# Nanobody design against a Stachybotrys PRELI/MSF1 domain-containing protein

The target was a PRELI/MSF1 domain-containing protein from Stachybotrys: MKVFSNTVTFDYSWDEVSTANWRKYGPWNNKSEHVIAVDTLSREVDPSTGILRTERLITCKQSAPEWIKSMMGSKCDESYVFEASYVDPSNKTLTMVSQNLTWSNLVSVQEEVVYRPASAAQTQFLQSARITALCGGWQRIKNGIEDTLVTRFRENAVKGREGFERVLEMSRIVFAEERARQQAAGMI

The starting nanobody, numbered sequentially along its chain, was: DVQLVESGGGLVQPGGSLRLSCAASGRTSGIALMGWFRQAPGKAREFVVAISSDGGTGDAVSLEGRFTISRDNAKNTVYLQINSLRPEDTAVYYCASLALVLGPGSPFLIPNDYWGQGTLVTVSS

In silico complex, binder last:
């Protein structure tokens, strides 16, 4: 098992980040074109704490590689990730835990992301991932697979941040326009 | 893109040995595994042996350790040493690479592979 960790500060309030997160896989994100579906499996608010728990299934377009086809004899054009998220407005935290569902008998990737305020106008992003190769009895291959994926996770974190930054920018514009419309209507 | 070129196939006698080579070119930085598969006439392609980016190896148990993989990182080349050749080892031998990629913004595992054209090994008296 190998662990990747990353910390970033966004120049957006926690309220902006927690709101924009629901559009992370939307058309404003030019780094999410591989995502073809996002399905909400459950959504519940704990009445005692106010915490919103949401479970989603995220589907991405993918062609099965020939290496896998020759071993398993199947065709698969999709891959799946499970996500559980917790929005805690009282403590201003957004926690997301994700797990790959496809090829999980080859490699398990479990990700945890926490967004919390750094200041009134800034949000800290804390990311960790646990990467475990599950290639049967080939212990000597596992470390190479895990090291490769840690490197890819680091590179991917840059792209993911760029994509979410675009979502945050567009979200800020849309909310500023809606607020201006409401103020204009209230002046009458 | 990755291009893989095999060489070293040919006709050998039972009990002999052969060394195959596979040169990789192009965008090789994402490759997690390189390895060898084989396909005998009328059979499904089967796994032979693989090597990871840090030099760890694994092979198919049924091959009884007769197949050894090695790599030369300076040349981006992997080698397959085949010893104690048997007639049932007659096959087209394919070099293959497996790249592991993650989707941006989530832990999507996206495996991609590349394959050589194959090199024929014939074992006959």
């Amino acid at each position: 098992m190998k662990v990747f960790s990353n910390t970033v500060t966004f120049d957006y309030s926690w309220d902006e980040v927690s709101t924009a997160n629901w559009r992370k896989y939307g058309p404003w994100n030019n780094k999410s074109e591989h995502v073809i579906a996002v399905d909400t499996l459950s959504r519940e608010v704990d009445p005692s704490t106010g915490i919103l728990r949401t479970e989603r299934l995220i589907t991405c377009k993918q062609s099965a590689p020939e290496w896998i086809k020759s071993m398993m004899g199947s065709k698969c054009d999709e891959s799946y990730v499970f996500e559980a998220s917790y929005v805690d407005p009282s403590n201003k935290t957004l926690t997301m835990v994700s797990q790959n569902l496809t090829w999980s008998n080859l490699v398990s990737v479990q990700e945890e992301v926490v967004y919390r305020p750094a200041s009134a106008a800034q949000t800290q992003f804390l990311q960790s991932a646990r990467i475990t190769a599950l290639c049967g009895g080939w212990q000597r291959i596992k470390n190479g697979i895990e090291d490769t994926l840690v490197t890819r996770f680091r590179e991917n974190a840059v792209k993911g941040r760029e994509g979410f930054e675009r979502v945050l920018e567009m979200s800020r514009i849309v909310f500023a326009e809606e607020r201006a419309r409401q103020q204009a209507a209230g002046m009458i | 893109d990755v291009q893989l070129v095999e060489s070293g196939g040919g006709l050998v006698q039972p009990g002999g040995s052969l060394r195959l080579s596979c040169a990789a070119s192009g965008r090789t930085s994402g490759i997690a595994l390189m390895g060898w598969f084989r396909q005998a006439p009328g059979k499904a392609r089967e796994f032979v042996v693989a090597i990871s980016s840090d030099g760890g190896t694994g092979d198919a148990v049924s091959l009884e350790g007769r197949f050894t993989i090695s790599r030369d990182n300076a040349k981006n080349t992997v080698y397959l040493q085949i010893n104690s050749l048997r007639p049932e080892d007659t096959a087209v031998y394919y070099c293959a690479s497996l790249a592991l990629v993650l989707g941006p913004g989530s832990p999507f595992l996206i495996p991609n592979d590349y394959w050589g054209q194959g090199t024929l090994v014939t074992v006959s008296s």

All structures and binding outcomes here were computational predictions, and none was measured.

## CDR3 and neighbouring positions

Round 1 placed glycine in place of Pro104 and serine in place of Pro107, both in the binder's CDR3. The variant ranked worse than its parent sequence, the starting design. Pro104 had rested against target Lys159, and Pro107 against target Val81, Ser98, Val109, Glu111 and Phe153. No reliable pose emerged for the variant. Proline supplies both rigidity and a nonpolar ring, so the pair may have cost loop shape as well as packing.

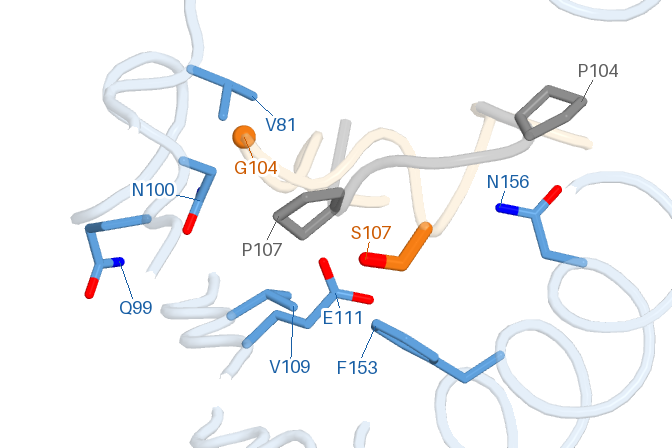
Serine in place of Pro107 and glycine in place of Pro104, overlaid on the parent's pose near target Val81, Val109 and Phe153, with old side chains gray, new ones orange and target residues blue. Throughout, dashed lines are the polar contacts of just the one model drawn; the discussion ignores those that don't recur across predictions.

Round 2 combined lysine in place of Asp59 in CDR2 with isoleucine in place of Leu98 in CDR3. The predicted effect was negative. Asp59 had only grazed target Trp138, whereas Leu98 had packed against target Trp67. The variant could not be placed with confidence, leaving it unclear whether the charge reversal or isoleucine's different branching was responsible.

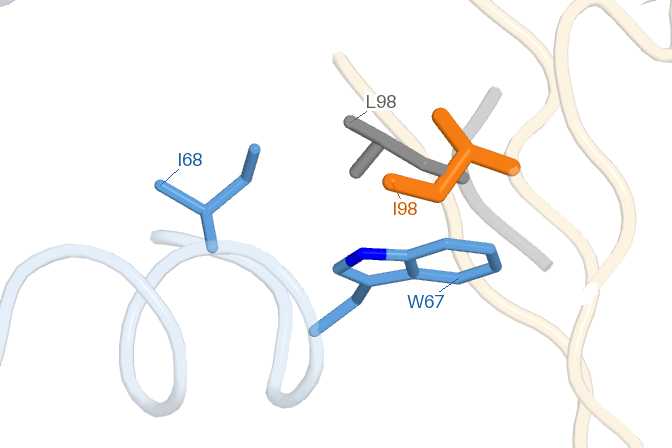
Isoleucine in place of Leu98, with target Trp67 and Ile68.

In round 3, proline in place of Phe108 in CDR3 underperformed in silico. The phenylalanine had reached across target His34, Ile58, Thr59, Cys60, Tyr80 and Val81, a largely strand-built surface. Proline is much smaller and restricts the backbone, and either property could explain why no convincing pose remained.

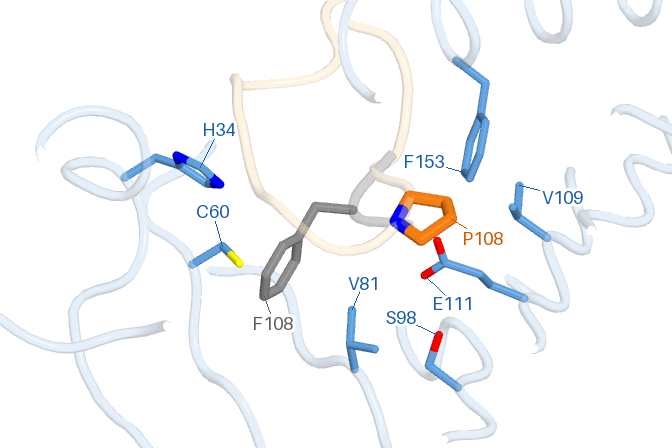
Proline in place of Phe108, with target His34, Cys60 and Val81.

Round 4 brought phenylalanine in place of Leu100 and glutamate in place of Pro107, both in CDR3. This variant was expected to be a weaker binder, and its pose was uncertain. Leu100 had lain against target Leu149, where a ring might crowd. Glutamate at 107 would have brought a negative charge close to target valines and Glu111, plausibly a poor match, although neither mutation was tested alone.

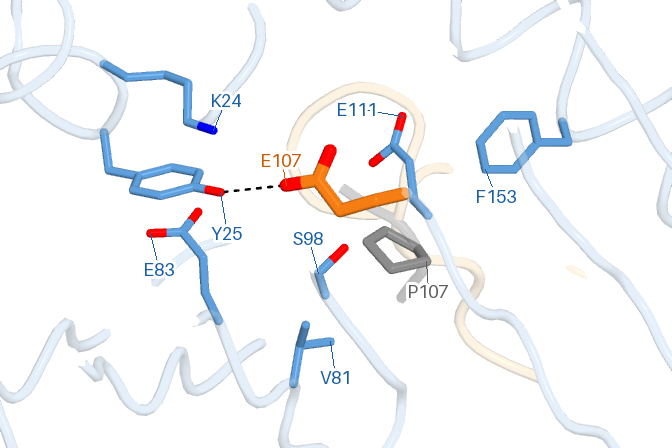
Glutamate in place of Pro107, with target Val81, Glu111 and Phe153.

## Around target Trp67, Trp103 and Leu149

With valine in place of Ser97 near the base of CDR3, round 5 ranked about level with the parent sequence, which was retained. Both side chains merely brushed target Trp67, so the extra nonpolar surface apparently found little to cover.

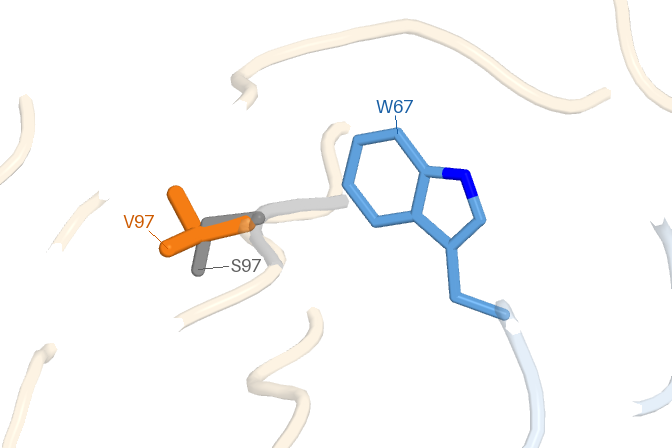
Valine in place of Ser97, with target Trp67.

Round 6 paired proline in place of Gly30 in CDR1 with tyrosine in place of Leu109 in CDR3. Predicted binding was far weaker, with no dependable pose. Gly30 had been at the fringe of target Thr148 and Arg152, while Leu109 had packed against target Trp103 and Leu149. Proline may have distorted CDR1, or tyrosine may have fitted the leucine's space poorly.

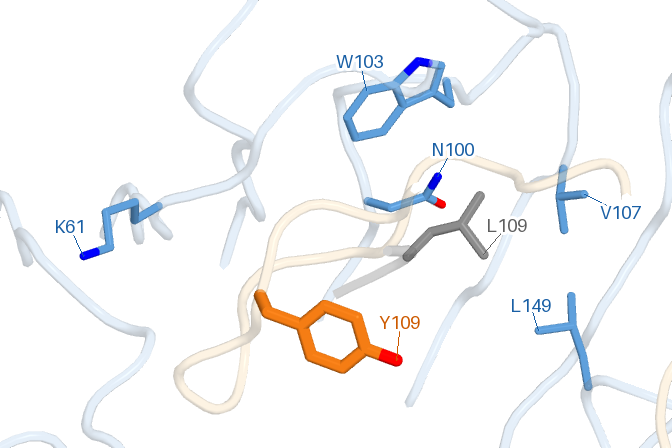
Tyrosine in place of Leu109, overlaid on the parent's pose near target Trp103 and Leu149.

Round 7 introduced arginine in place of Leu109 and arginine in place of Pro111, both in CDR3, and ranked worse. The original residues had shared target Trp103, with Leu109 also meeting target Leu149, and Pro111 meeting target Pro65 and Ile68. Long, charged side chains probably suited this greasy surface badly, though no trustworthy pose was available to show it.

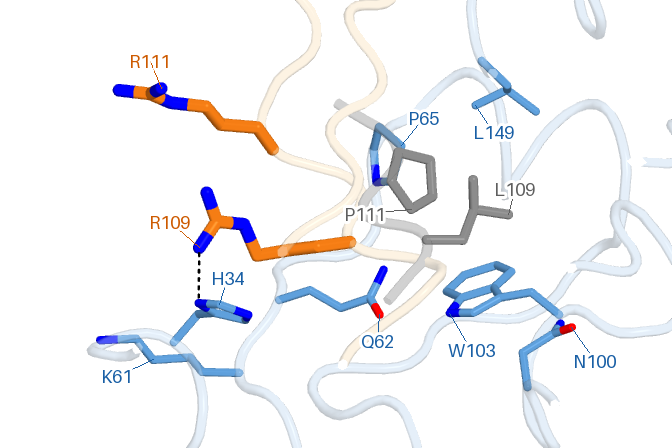
Arginine in place of both Leu109 and Pro111, with target Pro65, Trp103 and Leu149.

In round 8, threonine in place of Leu100 in CDR3 had a strongly negative predicted effect. Leucine had packed against Leu149 on a target helix, and the shorter, more polar threonine gave no confident pose. As this mutation stood alone, it suggested that nonpolar reach mattered at position 100. The starting design remained the parent sequence.

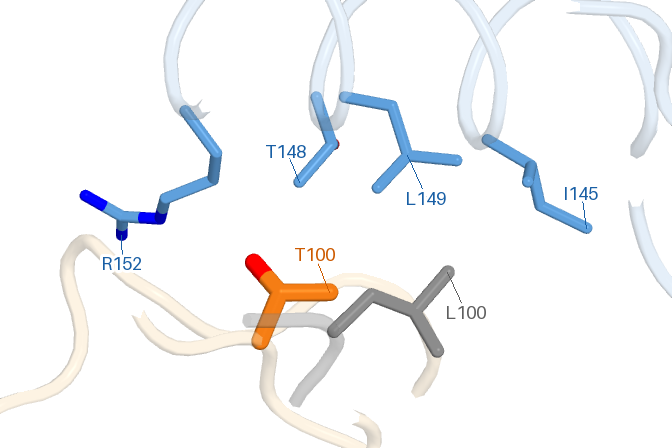
Threonine in place of Leu100, overlaid on the parent's pose near target Ile145, Thr148 and Leu149.

## CDR2 and the far side of CDR3

Round 9 put alanine in place of Gly58 in CDR2. It outperformed the starting design in silico and became the parent sequence. Glycine had scarcely reached target Trp138 and Ile141, whereas alanine's methyl group settled against Trp138, probably filling a small gap. Binder Asp54 also gained a hydrogen bond to target Asn143, while binder Phe108 and Asp113 lost packing with target Thr59 and Glu66, respectively.

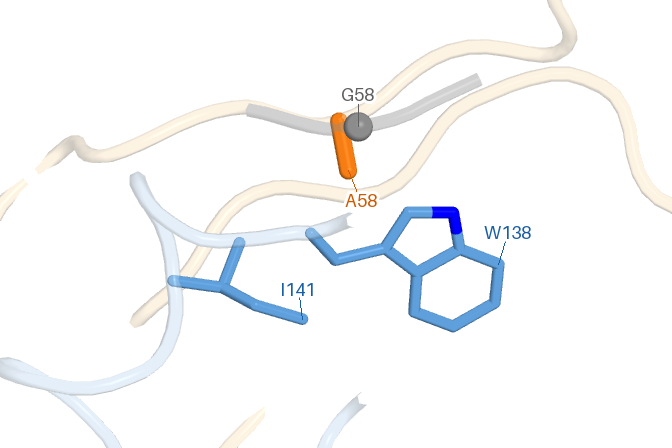
Alanine in place of Gly58, with target Trp138 and Ile141.

Round 10 tested glycine in place of Ser106 and tyrosine in place of Asn112, both in CDR3. The pair ranked better, and both were carried forward. Ser106 had packed against target Tyr25, but glycine only skimmed target Glu111 and Phe153. Tyr112, like the asparagine, hardly touched target Pro65.

The new contacts came from neighbours. Binder Phe108 took up target Tyr25, the backbone of binder Pro104 hydrogen-bonded to target His34, and binder Pro107 exchanged target Glu111 for Gln99. Glycine may have let the loop reseat, but the two mutations were not separated.

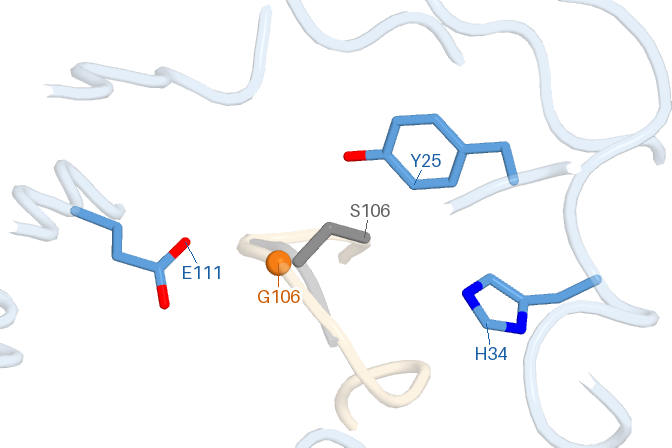
Glycine in place of Ser106, with target Tyr25, His34 and Glu111.

Round 11 used leucine in place of Ala50 and asparagine in place of Ser52, both in CDR2. The variant ranked far worse. Leucine extended alanine's contact with target Trp67 to target Met71 and Ile141. Asparagine kept serine's packing on target Ile141, hydrogen-bonded to its backbone and reached target Gly144.

Elsewhere, binder Phe47 lost target Trp138, and binder Ser29 and Ser53 lost hydrogen bonds to target Arg152 and Thr148, respectively. The added bulk may have shifted the nanobody, so that local gains came at a wider cost.

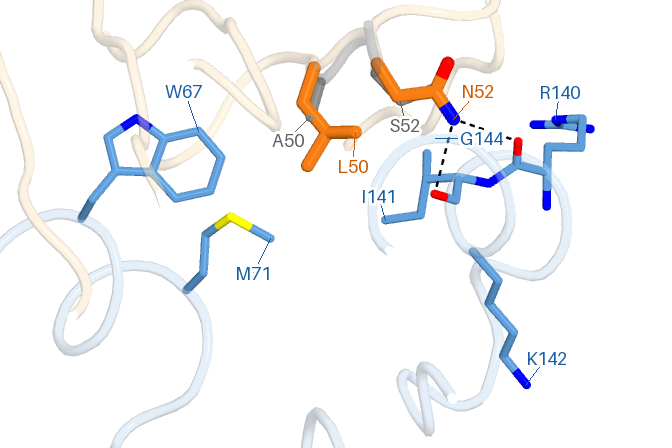
Leucine in place of Ala50 and asparagine in place of Ser52, with target Trp67, Met71, Ile141 and Gly144.

In round 12, alanine in place of Ser97 accompanied tyrosine in place of Leu109 in CDR3. Predicted binding was weaker. Ala97 formed a backbone hydrogen bond to target Trp67, which serine had only brushed. Tyr109 stayed on target Trp103, hydrogen-bonded to its backbone and reached target Leu106 and Val107, but gave up target Leu149. Binder Asp113 also lost its bond to the target Trp67 backbone. Both variants carrying Tyr109 had now underperformed, which suggested a preference for leucine without isolating it.

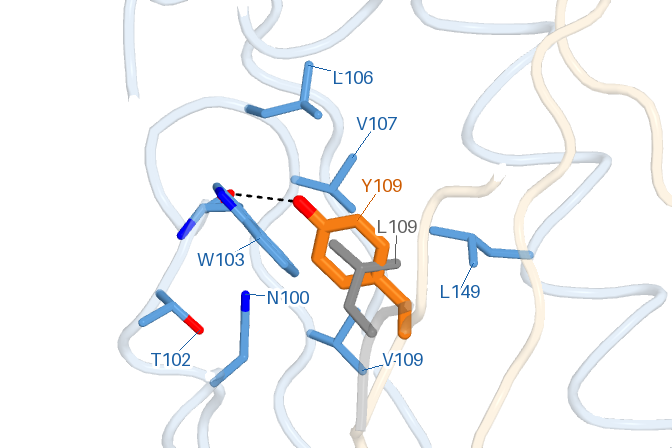
Tyrosine in place of Leu109, with target Trp103, Leu106, Val107 and Leu149.

Glutamate in place of Gly56 in CDR2, the sole mutation of round 13, was expected to make a much weaker binder. Glycine had made only glancing contact with target Arg140 and Ile141. Glutamate packed against both but formed no salt bridge with the arginine, and binder Asp54 lost its hydrogen bond to target Asn143. The loop may have needed glycine's flexibility or lacked room for a charged side chain.

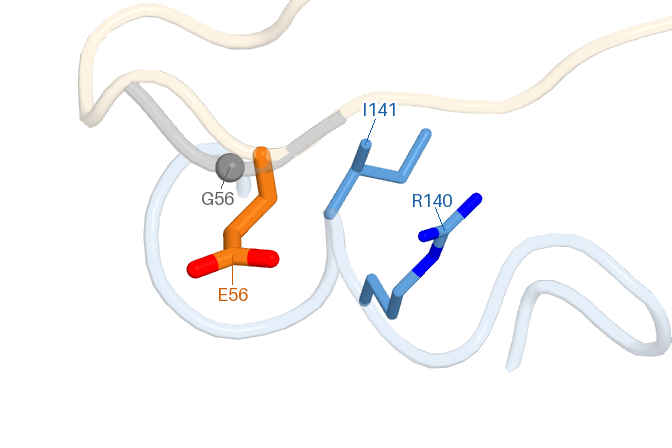
Glutamate in place of Gly56, with target Arg140 and Ile141.

## CDR3 near target Glu66 and Arg152

Round 14 combined aspartate in place of Val101 with glutamate in place of Asp113, both in CDR3. The variant ranked far better and became the parent sequence. Valine had had no steady partner, whereas Asp101 formed a salt bridge with target Arg152 and a hydrogen bond to target Asn156. Glu113 preserved aspartate's packing on target Pro65, Glu66 and Trp67 and its hydrogen bonds to the backbone of the latter two.

Framework Arg45 of the binder also gained a salt bridge with target Glu66, although binder Ser29 and Ser53 lost their hydrogen bonds to the target. The new charge pairs offered a plausible explanation, but neither mutation could be credited alone.

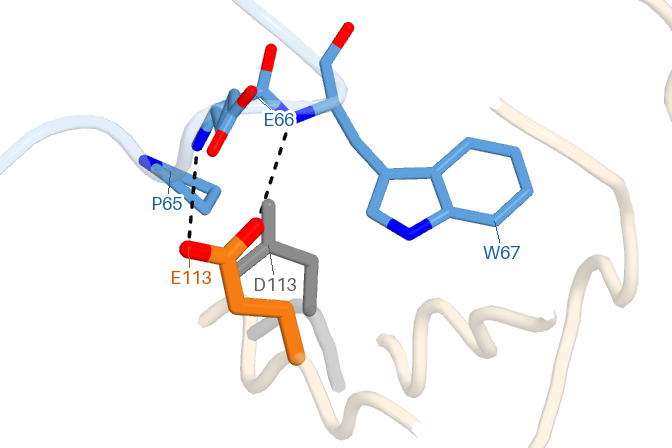
Glutamate in place of Asp113, with target Pro65, Glu66 and Trp67.

## The target helix around Gly144, and His34

Round 15 tried serine in place of Gly30 in CDR1 and asparagine in place of Asp54 in CDR2. The predicted effect was negative. Position 30 remained marginal to target Thr148 and Arg152. Asp54 had hydrogen-bonded to target Asn143 and the backbone of target Gly144, despite lying near the like charge of target Asp147. Asparagine removed that charge but also lost the bonds, which may have been worth more than the repulsion cost.

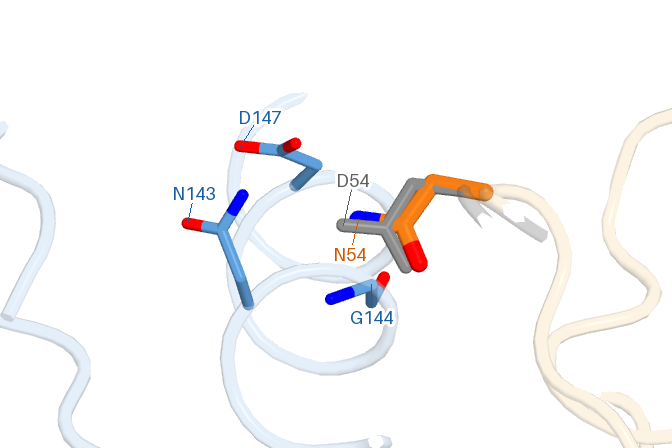
Asparagine in place of Asp54, with target Asn143, Gly144 and Asp147.

In round 16, phenylalanine in place of Leu33 in CDR1 underperformed badly in silico. Leucine had fitted among target Trp67, Met71, Ile141 and Ile145, and the ring kept all but Met71. Binder Asp54 lost its bond to target Asn143, Ala58 lost target Ile141, and Glu113 no longer packed against target Trp67. The larger, flat side chain probably pushed neighbouring contacts apart.

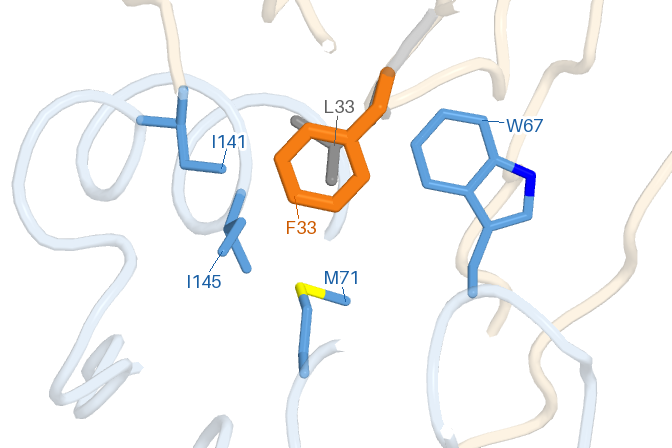
Phenylalanine in place of Leu33, with target Trp67, Met71, Ile141 and Ile145.

Round 17 joined asparagine in place of Asp54 in CDR2 with leucine in place of Gly103 in CDR3, and ranked worse. Leucine packed against target His34, where glycine had only grazed target His34 and Asn156. Asn54 again lacked aspartate's hydrogen bonds, consistent with a preference for the acid, although it again came with a second mutation.

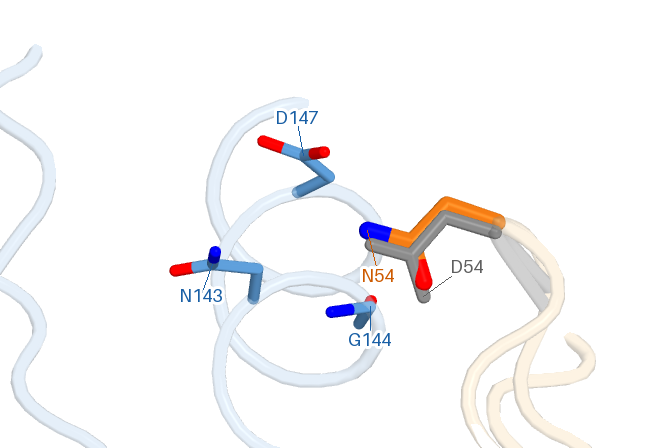
Asparagine in place of Asp54, with target Asn143, Gly144 and Asp147.

Round 18 had arginine in place of Ser53 in CDR2 and leucine in place of Gly103 in CDR3. Predicted binding was weaker. Serine had lightly touched target Gly144 and Thr148, and arginine only brushed Thr148. Leu103 again met target His34. As in rounds 15 and 17, binder Leu33 lost target Ile145 and binder Ala58 lost target Ile141. Those shared losses suggested an easily disturbed fit along this helix, without identifying which mutation was responsible.

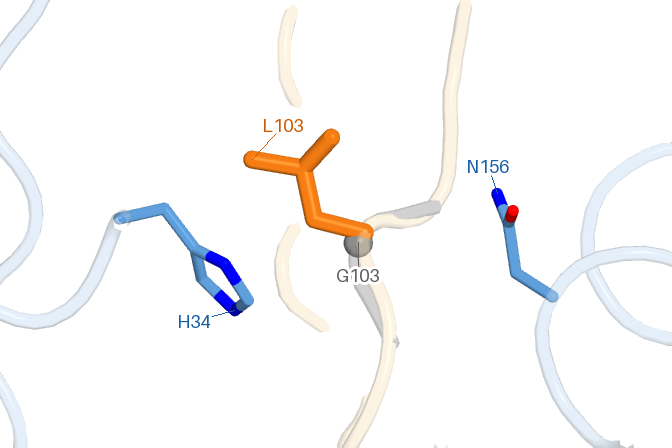
Leucine in place of Gly103, with target His34 and Asn156.

## The whole interface

The best design came from round 14. It carried Ala58, Asp101, Gly106, Tyr112 and Glu113, had a confidently predicted interface and ranked far better than the start.

Its sequence was: DVQLVESGGGLVQPGGSLRLSCAASGRTSGIALMGWFRQAPGKAREFVVAISSDGGTADAVSLEGRFTISRDNAKNTVYLQINSLRPEDTAVYYCASLALDLGPGGPFLIPYEYWGQGTLVTVSS

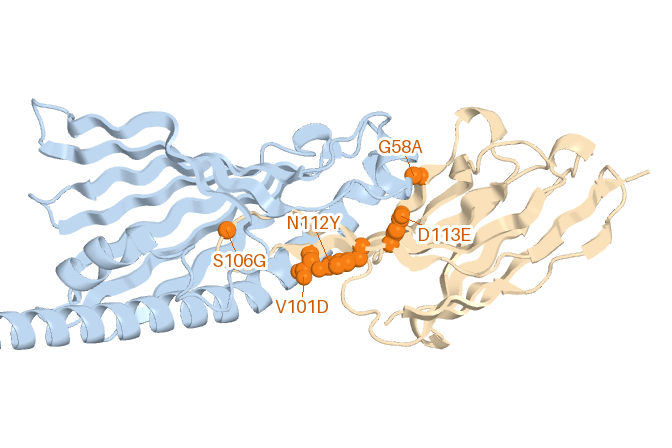
The final complex, with the target pale blue, the binder pale orange and side chains that differ from the start as orange spheres.

## What this target wants from a binder

The predictions favored a nonpolar CDR3 fitted closely to the target. Binder Phe108 covered target Tyr25, His34, Ile58, Cys60 and Val81, while Pro107 lay on the target's strands. Binder Leu100, Leu102 and Leu109 gathered around target Leu149, and Pro111 met target Pro65 and Trp103. In CDR1, leucine suited position 33, between target Trp67 and Ile145, better than phenylalanine.

Around this core, the predictions favored acids with well-placed partners: binder Asp101 by target Arg152 and Asn156, Asp54 by target Asn143 and Gly144, and an acid at 113 against the backbone of target Glu66 and Trp67. The evidence for each came from paired mutations. Small residues were favored elsewhere, with alanine at 58 against target Trp138, glycine at 56 and, less certainly, glycine at 103 and 106.

The predictions argued against shrinking binder Leu100 or Phe108, placing charges on the nonpolar surface, and adding bulk at 33, 56 or the pair 50 and 52. A new contact was a poor guide on its own, since several variants gained one while losing others and ranked worse.